Q: The target is a YbaK/aminoacyl-tRNA synthetase-associated domain-containing protein from Candidatus Pacearchaeota.

Target sequence: MSTQKIKDLKLEDYLNKHKISYTLYNHPAVFTVAESDKITKHIPGLRIKNLFLKSDSGKYYLVCLNGHKRLDLKLLKSKLNEKKIHFASPEELKEELNLTPGSVSMLGMINSIKTHLIVDEEVWSSKLIGLHPNINTATLTLENSQLKKFCKSLDKSFEVINLE

Starting minibinder sequence: SSMEATEREEELFEKLYNKVVELLEKEDPEIAEYLKRKVKKYGLSNAAGAYVVIQLVVAETNMSKELKKKVKEVFEELAELEEIAMEKTLK

Modelled complex:
């Protein structure tokens, strides 16, 4: 484990600079919750999903929640005071977070131009989470203190909301 | 039931995949072949995974702006697709 290396060099440098500790696991590519459940079964921690969304007002949101939870778009729109929210395009994803479809992660916020990070309360309070290190052939696990350190290290504010 | 849900997901996958492959074979056969190889490589048989992989192909290839628009129109024709992708993908 200590010899494994994050392939995204900018992310690795960022985590080292901010002294954020993690455990890295490599695996075959995963695209869905069902694939993750099979392929990453041996990896501890709450698996999260990361949805890169755009509102009709032109705002970008990265919404992070439990991978097995259904996002209630009506609730999200109400809490964000937005009328319509949908997936942003692959081009917008690359421009805003320097990520590709299938590899979206909270950790892509290191590249954010104007994306708002929304963290579900369950994720914020979890003892251990698992998420992609900006590539879907690996999972990085973070203890709660490290998740909070990462979010607080960002130049832009983030918001913790209850998406239940 | 779980049997009905499985049949619905397979139907949506077939509809999505076939529509996009037909479009790409007409407009850019090399991209069509690239998509087919990705789907086979990852063993995809569900709409959520196919949605993400098609979007990945859009991002990885030199697909024209016009062709990207046509692909987006296919997604829009499939009313449940975005909701299913949000529910069943890690992103």
């Amino acid at each position: 484990m200590s010899t494994q290396k994050i392939k995204d060099l900018k992310l690795e440098d960022y985590l080292n600079k901010h002294k954020i500790s993690y455990t890295l696991y490599n695996h075959p590519a995963v695209f869905t919750v069902a694939e993750s459940d099979k392929i990453t079964k041996h990896i501890p921690g709450l698996r999260i999903k990361n949805l890169f969304l755009k509102s009709d007002s032109g705002k970008y949101y990265l919404v992070c929640l439990n991978g097995h939870k259904r996002l209630d778009l009506k609730l999200l729109k109400s809490k964000l005071n937005e009328k319509k929210i949908h997936f942003a395009s692959p081009e917008e994803l690359k421009e805003e977070l320097n990520l590709t479809p299938g590899s979206v992660s909270m950790l892509g916020m290191i590249n954010s131009i104007k994306t708002h990070l929304i963290v579900d309360e369950e994720v914020w309070s979890s003892k251990l989470i698992g998420l992609h290190p900006n590539i879907n052939t690996a999972t990085l696990t973070l203890e709660n203190s490290q998740l909070k350190k990462f979010c607080k290290s960002l130049d832009k504010s983030f918001e913790v909301i209850n998406l239940e | 039931s779980s049997m009905e849900a499985t049949e619905r997901e397979e139907e949506l996958f077939e509809k999505l995949y076939n529509k996009v492959v037909e479009l790409l074979e007409k407009e850019d056969p090399e991209i069509a072949e690239y998509l087919k190889r990705k789907v086979k490589k990852y063993g995809l048989s569900n709409a959520a995974g196919a949605y993400v992989v098609i979007q990945l192909v859009v991002a990885e290839t030199n697909m024209s702006k016009e062709l990207k628009k046509k692909v987006k129109e296919v997604f829009e024709e499939l009313a449940e697709l975005e909701e299913i992708a949000m529910e069943k993908t890690l992103k």

A: All structures and binding outcomes here are computed predictions, not measurements.

Q: The first round changes the binder's E87, in helix 5, to aspartate. Is E87D predicted to retain less affinity than the starting design?

A: No, it is predicted to hold more, and becomes the reference against which the next change is judged. E87 forms a salt bridge with the target's R70; the shorter D87 simply rests against it, keeping the backbone hydrogen bond to target K49. These contacts don't explain the gain.

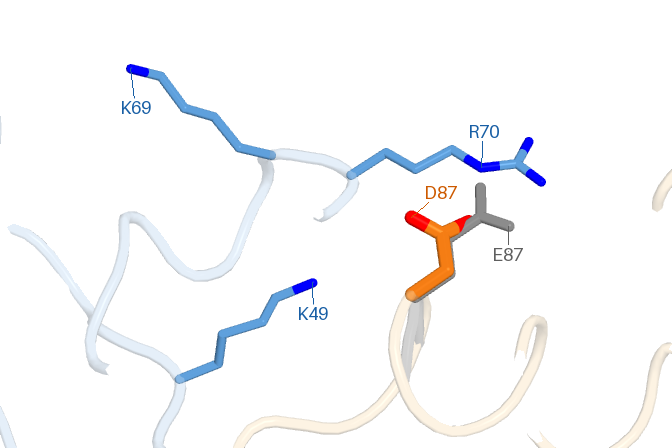
E87D beside target K49, K69 and R70, with the old side chain gray, the new one orange and target residues blue. Each close-up shows one of several predicted models, with close polar atoms joined by dashes; the discussion ignores those that don't recur across predictions.

Q: Claim: K91L, at the binder's C-terminus, makes a better binder. Agree or disagree?

A: Agree, it is modelled to bind better, and the reference now carries D87 and L91. Lysine leans on the target's V104. Leucine packs against target F87 and forms a backbone-to-backbone hydrogen bond with V104, while binder K68 gains packing on target E91. An uncharged residue probably settles more easily into this hydrophobic spot.

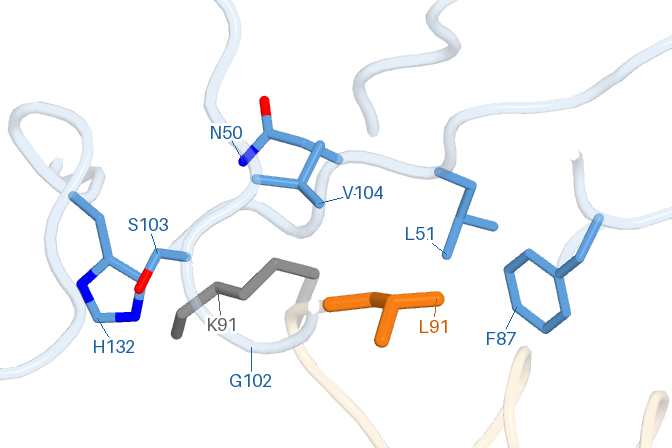
K91L with target F87, V104 and nearby residues.

Q: Is predicted binding lower or higher after K68S, in binder helix 4?

A: Neither; it is essentially the same, so K68 stays. Serine gives up both the packing and the salt bridge with the target's E91. That pairing seems to contribute little, perhaps because water competes for the charges.

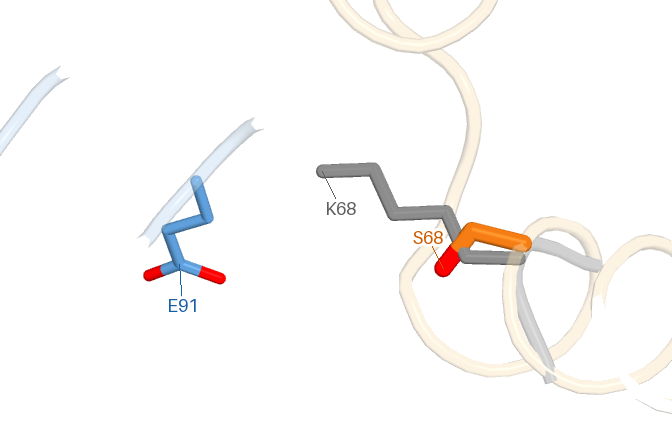
K68S with target E91.

Q: Does E82R, in binder helix 5, retain less affinity than the reference?

A: Yes, less is predicted, and the change is dropped. Glutamate lies against the target's H86 and F87 and hydrogen-bonds to the F87 backbone. Arginine only grazes F87, and its side chain cannot act as a hydrogen-bond acceptor. Losing that fit likely outweighs a new contact between binder L90 and target T32.

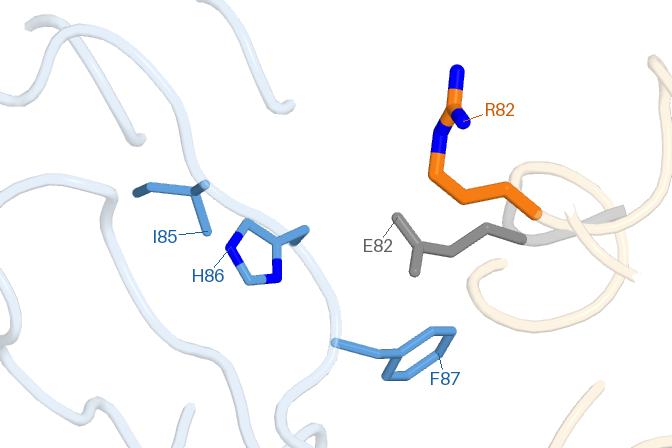
E82R with target I85, H86 and F87.

Q: Suppose I claim that L91I improves on the reference. Do you agree?

A: I disagree; predicted binding is about equal, so leucine remains. Isoleucine keeps the contact with target F87 and the backbone bond to V104, and also reaches target L51. Either hydrophobic shape appears acceptable.

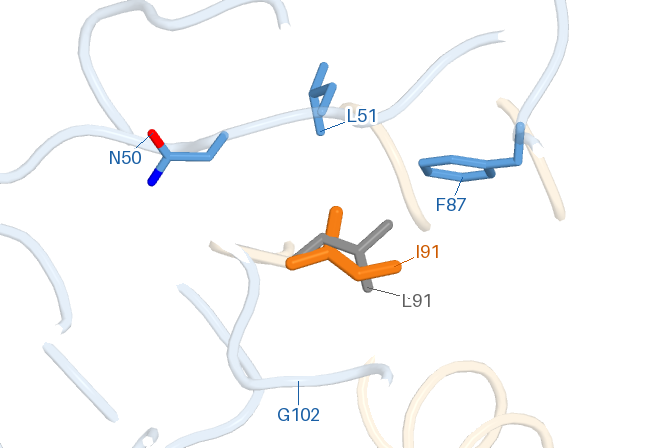
L91I with target N50, L51, F87 and G102.

Q: Does binding go down or up with E82D?

A: Down, in the prediction, and E82 is kept. Aspartate preserves the charge but, like arginine, loses the packing on target H86 and the hydrogen bond to the F87 backbone, merely brushing F87. Charge alone seems insufficient: the acid probably needs glutamate's reach.

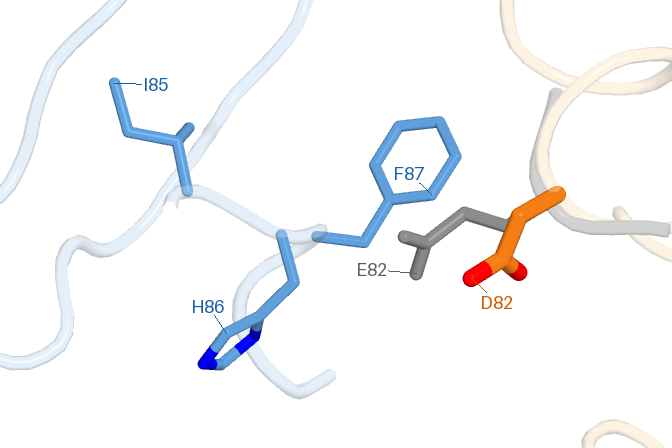
E82D with target I85, H86 and F87.

Q: Is L91Y expected to hold the target less tightly than the reference?

A: No, it is expected to hold more tightly, and Y91 joins D87 in the new reference. Tyrosine keeps leucine's contact with target F87 and adds packing on P101 and V104. Its backbone now bonds to target G102 and S103 as well as V104, though binder A59 loses contact with P101. Closer backbone pairing with this target loop may account for the gain.

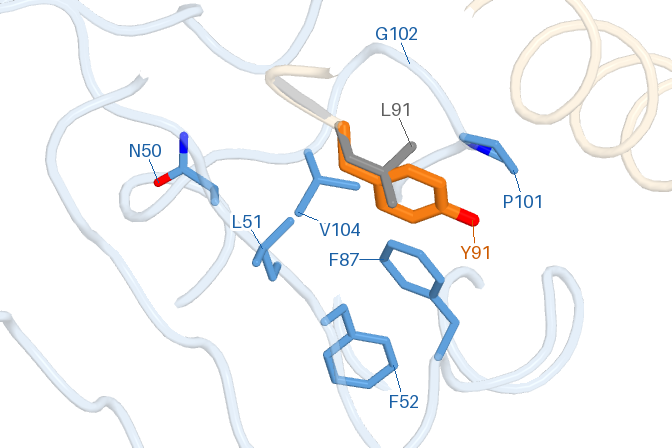
L91Y with target F87, P101, G102, V104 and nearby residues.

Q: Claim: Y51L, in binder helix 3, strengthens binding. Agree or disagree?

A: Disagree; predicted binding is far worse, so Y51 stays. The tyrosine packs against the target's F87, whereas leucine makes no lasting contact with the target. Being hydrophobic is apparently not enough here, and the ring's size and flat face probably matter.

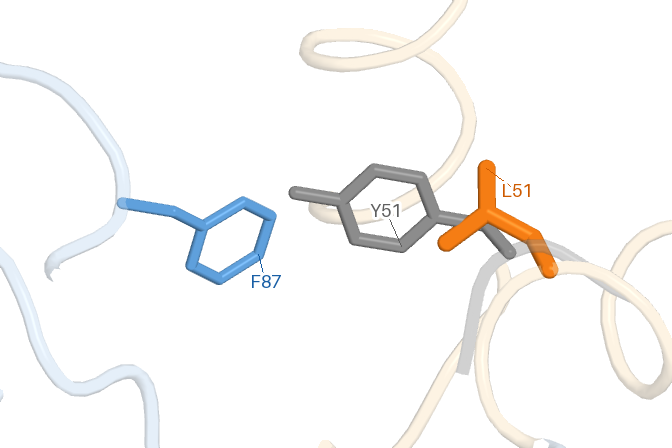
Y51L with target F87.

Q: What about N46E, in the binder loop before helix 3: lower or higher?

A: Predicted binding is essentially unchanged, and N46 remains. Asparagine hardly reaches the target's T32, while glutamate packs against it and forms a hydrogen bond. Elsewhere, binder S45, E83 and L90 gain contacts with target E35, L73 and V30, respectively. However, binder L90 loses its backbone bond to target N50, and Y91 loses hold of target V104. The gains and losses may cancel.

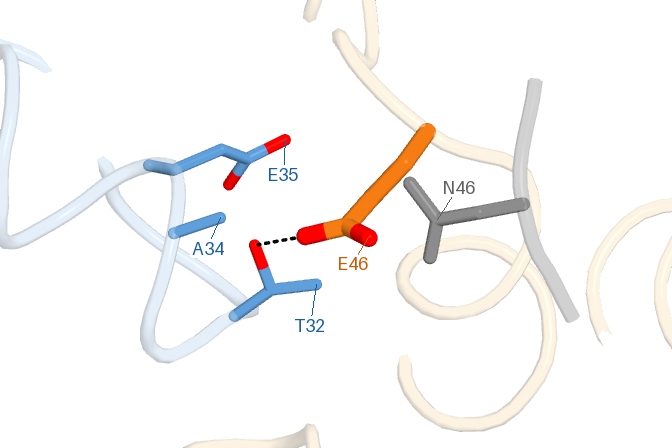
N46E with target T32, A34 and E35.

Q: Does V53I, in binder helix 3, give up any affinity?

A: No, it is predicted to retain about the same, and the reference stands. Both side chains pack on the target's F31, so the extra carbon seems tolerated without being useful. Binder E83, L90 and Y91 shift as in the previous round, and binder E82 gains a hydrogen bond to target H86.

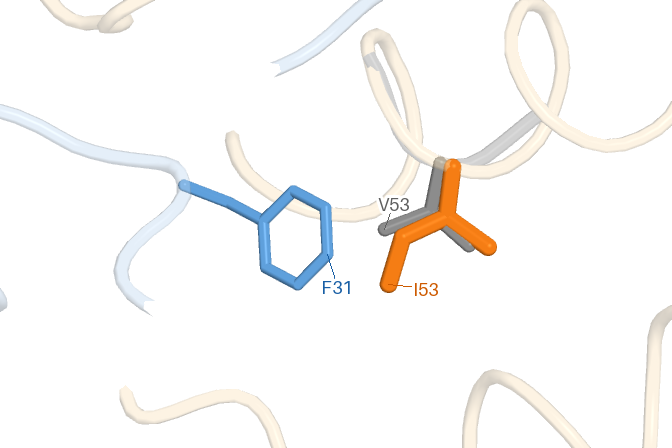
V53I with target F31.

Q: Would you agree that Q55L, in the same helix, makes a better binder?

A: No; it is about equal in the model, so Q55 stays. Glutamine and leucine both lie against the target's P90 and P101. This suggests that covering the proline rings does not depend on glutamine's amide.

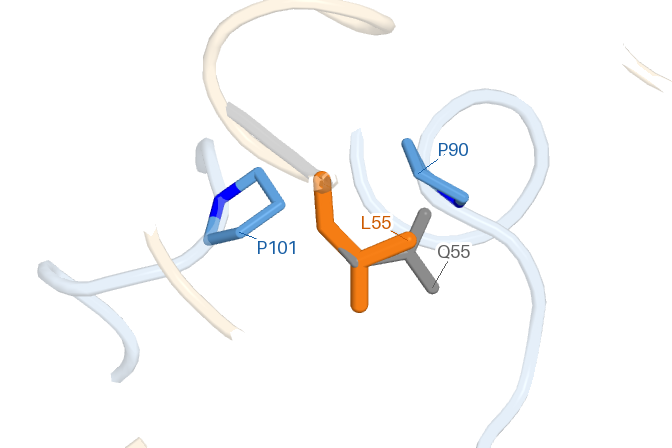
Q55L with target P90 and P101.

Q: Is binding lower or higher after M86Q, in binder helix 5?

A: Far lower, by prediction, and the change is discarded. Methionine nestles among the target's L51, L73, H86 and F87. Glutamine keeps the backbone bond to target K49, but of that packing only F87 remains. Although similar in length, its polar tip is probably a poor match for this largely hydrophobic pocket.

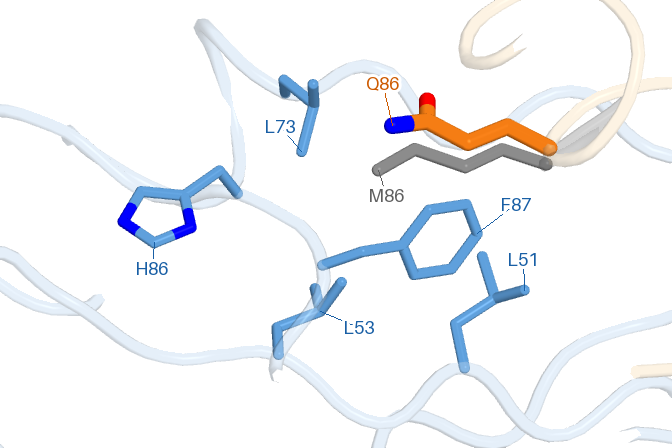
M86Q with target L51, L53, L73, H86 and F87.

Q: Does E83Q, also in helix 5, retain less affinity than the reference?

A: No, its predicted affinity is about the same, so E83 is kept. Glutamate has no stable target contact in the reference, and glutamine only skims the target's R70, L71 and L73. Binder Y42 also loses contact with target A29. The charge at this peripheral position seems unimportant.

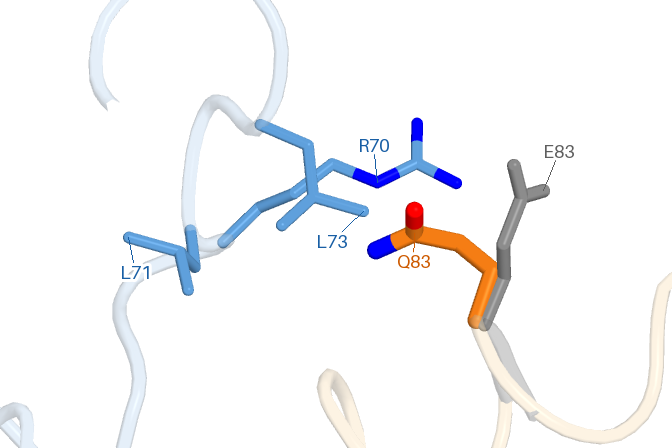
E83Q with target R70, L71 and L73.

Q: Claim: M86E binds better than the reference. Agree or disagree?

A: Disagree; it is predicted to bind far worse, and methionine stays. The prediction gives no reliable bound arrangement, so there are no new contacts to describe. Burying a charge where methionine meets the target's L51, L73 and F87 would likely be costly, consistent with the glutamine result.

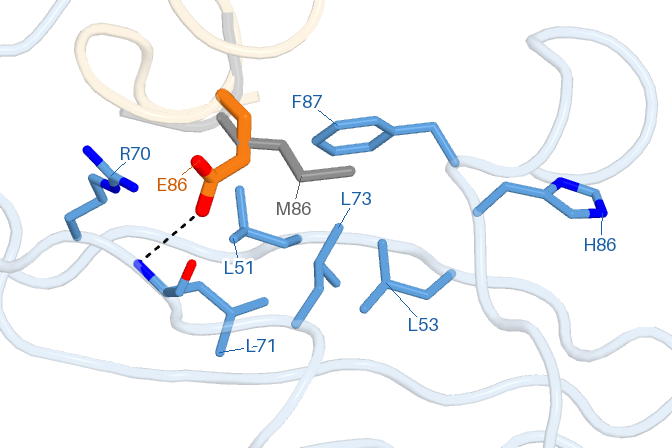
M86E with target L51, L73, H86, F87 and nearby residues.

Q: Does Y91T lower or raise binding?

A: Neither; the predictions are about level, and Y91 remains. Threonine trades tyrosine's packing on target F87, P101 and V104 for L51, keeping the backbone bonds to G102 and V104 but not S103. Binder A59 regains target P101, while binder Y42 loses target A29. The ring thus appears dispensable. Tyrosine and threonine share the G102 bond that lysine, leucine and isoleucine lack, which may be what counts.

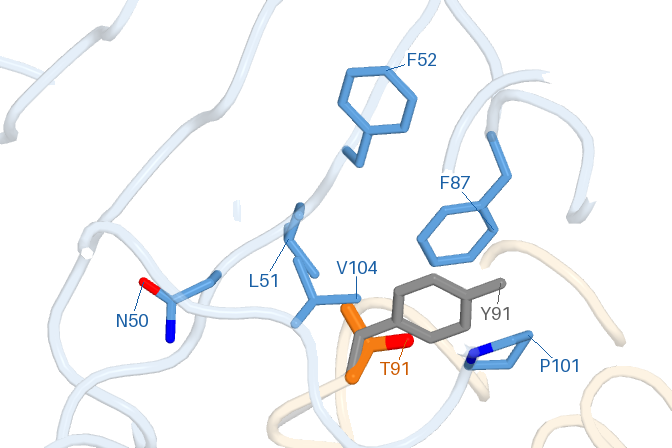
Y91T with target L51, F87, P101, V104 and nearby residues.

Q: Is any affinity lost with K88F, in binder helix 5?

A: No, the computed affinity is about the same, and K88 is kept. Both residues hydrogen-bond backbone to backbone with the target's V33, and the ring adds no packing. The main chain appears to do the work here.

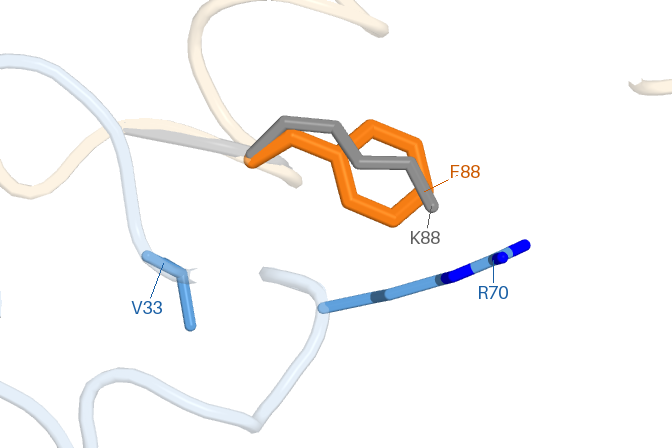
K88F with target V33 and R70.

Q: Which design is best overall?

A: The one carrying E87D and K91Y, reached by way of leucine at position 91. It is predicted to bind far better than the start, with a confidently modelled interface.

Final sequence: SSMEATEREEELFEKLYNKVVELLEKEDPEIAEYLKRKVKKYGLSNAAGAYVVIQLVVAETNMSKELKKKVKEVFEELAELEEIAMDKTLY

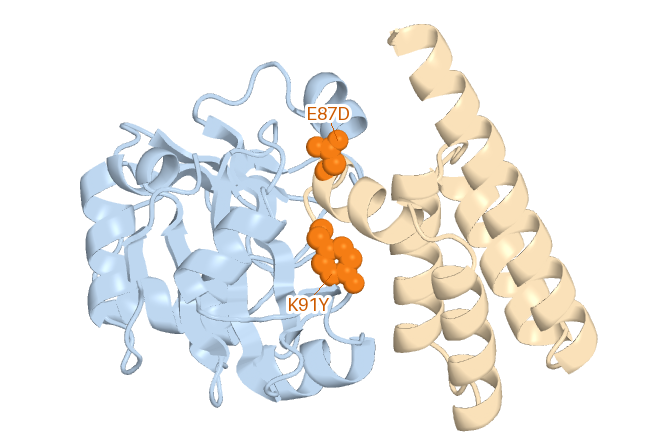
The final complex, with the target pale blue, the binder pale orange and side chains that differ from the start as orange spheres.

Q: What does this target want from a binder?

A: The predictions favor a close fit around the target's F87: an aromatic ring at binder position 51, methionine at 86 reaching toward target L51 and L73, and glutamate at 82 beside target H86. They favor aspartate over glutamate at 87, and an uncharged residue at 91, preferably tyrosine or threonine, whose backbone pairs with the target's G102 to V104 loop.

Binder Y42, V52, V53 and L56 cover the target's F31, although only V53 is varied here. Binder positions 46, 53, 55, 68, 83 and 88 tolerate the changes tried, with no predicted gain. The changes to avoid, on these predictions, are a polar or charged residue at 86, leucine in place of the ring at 51, and a shorter or positive side chain at 82.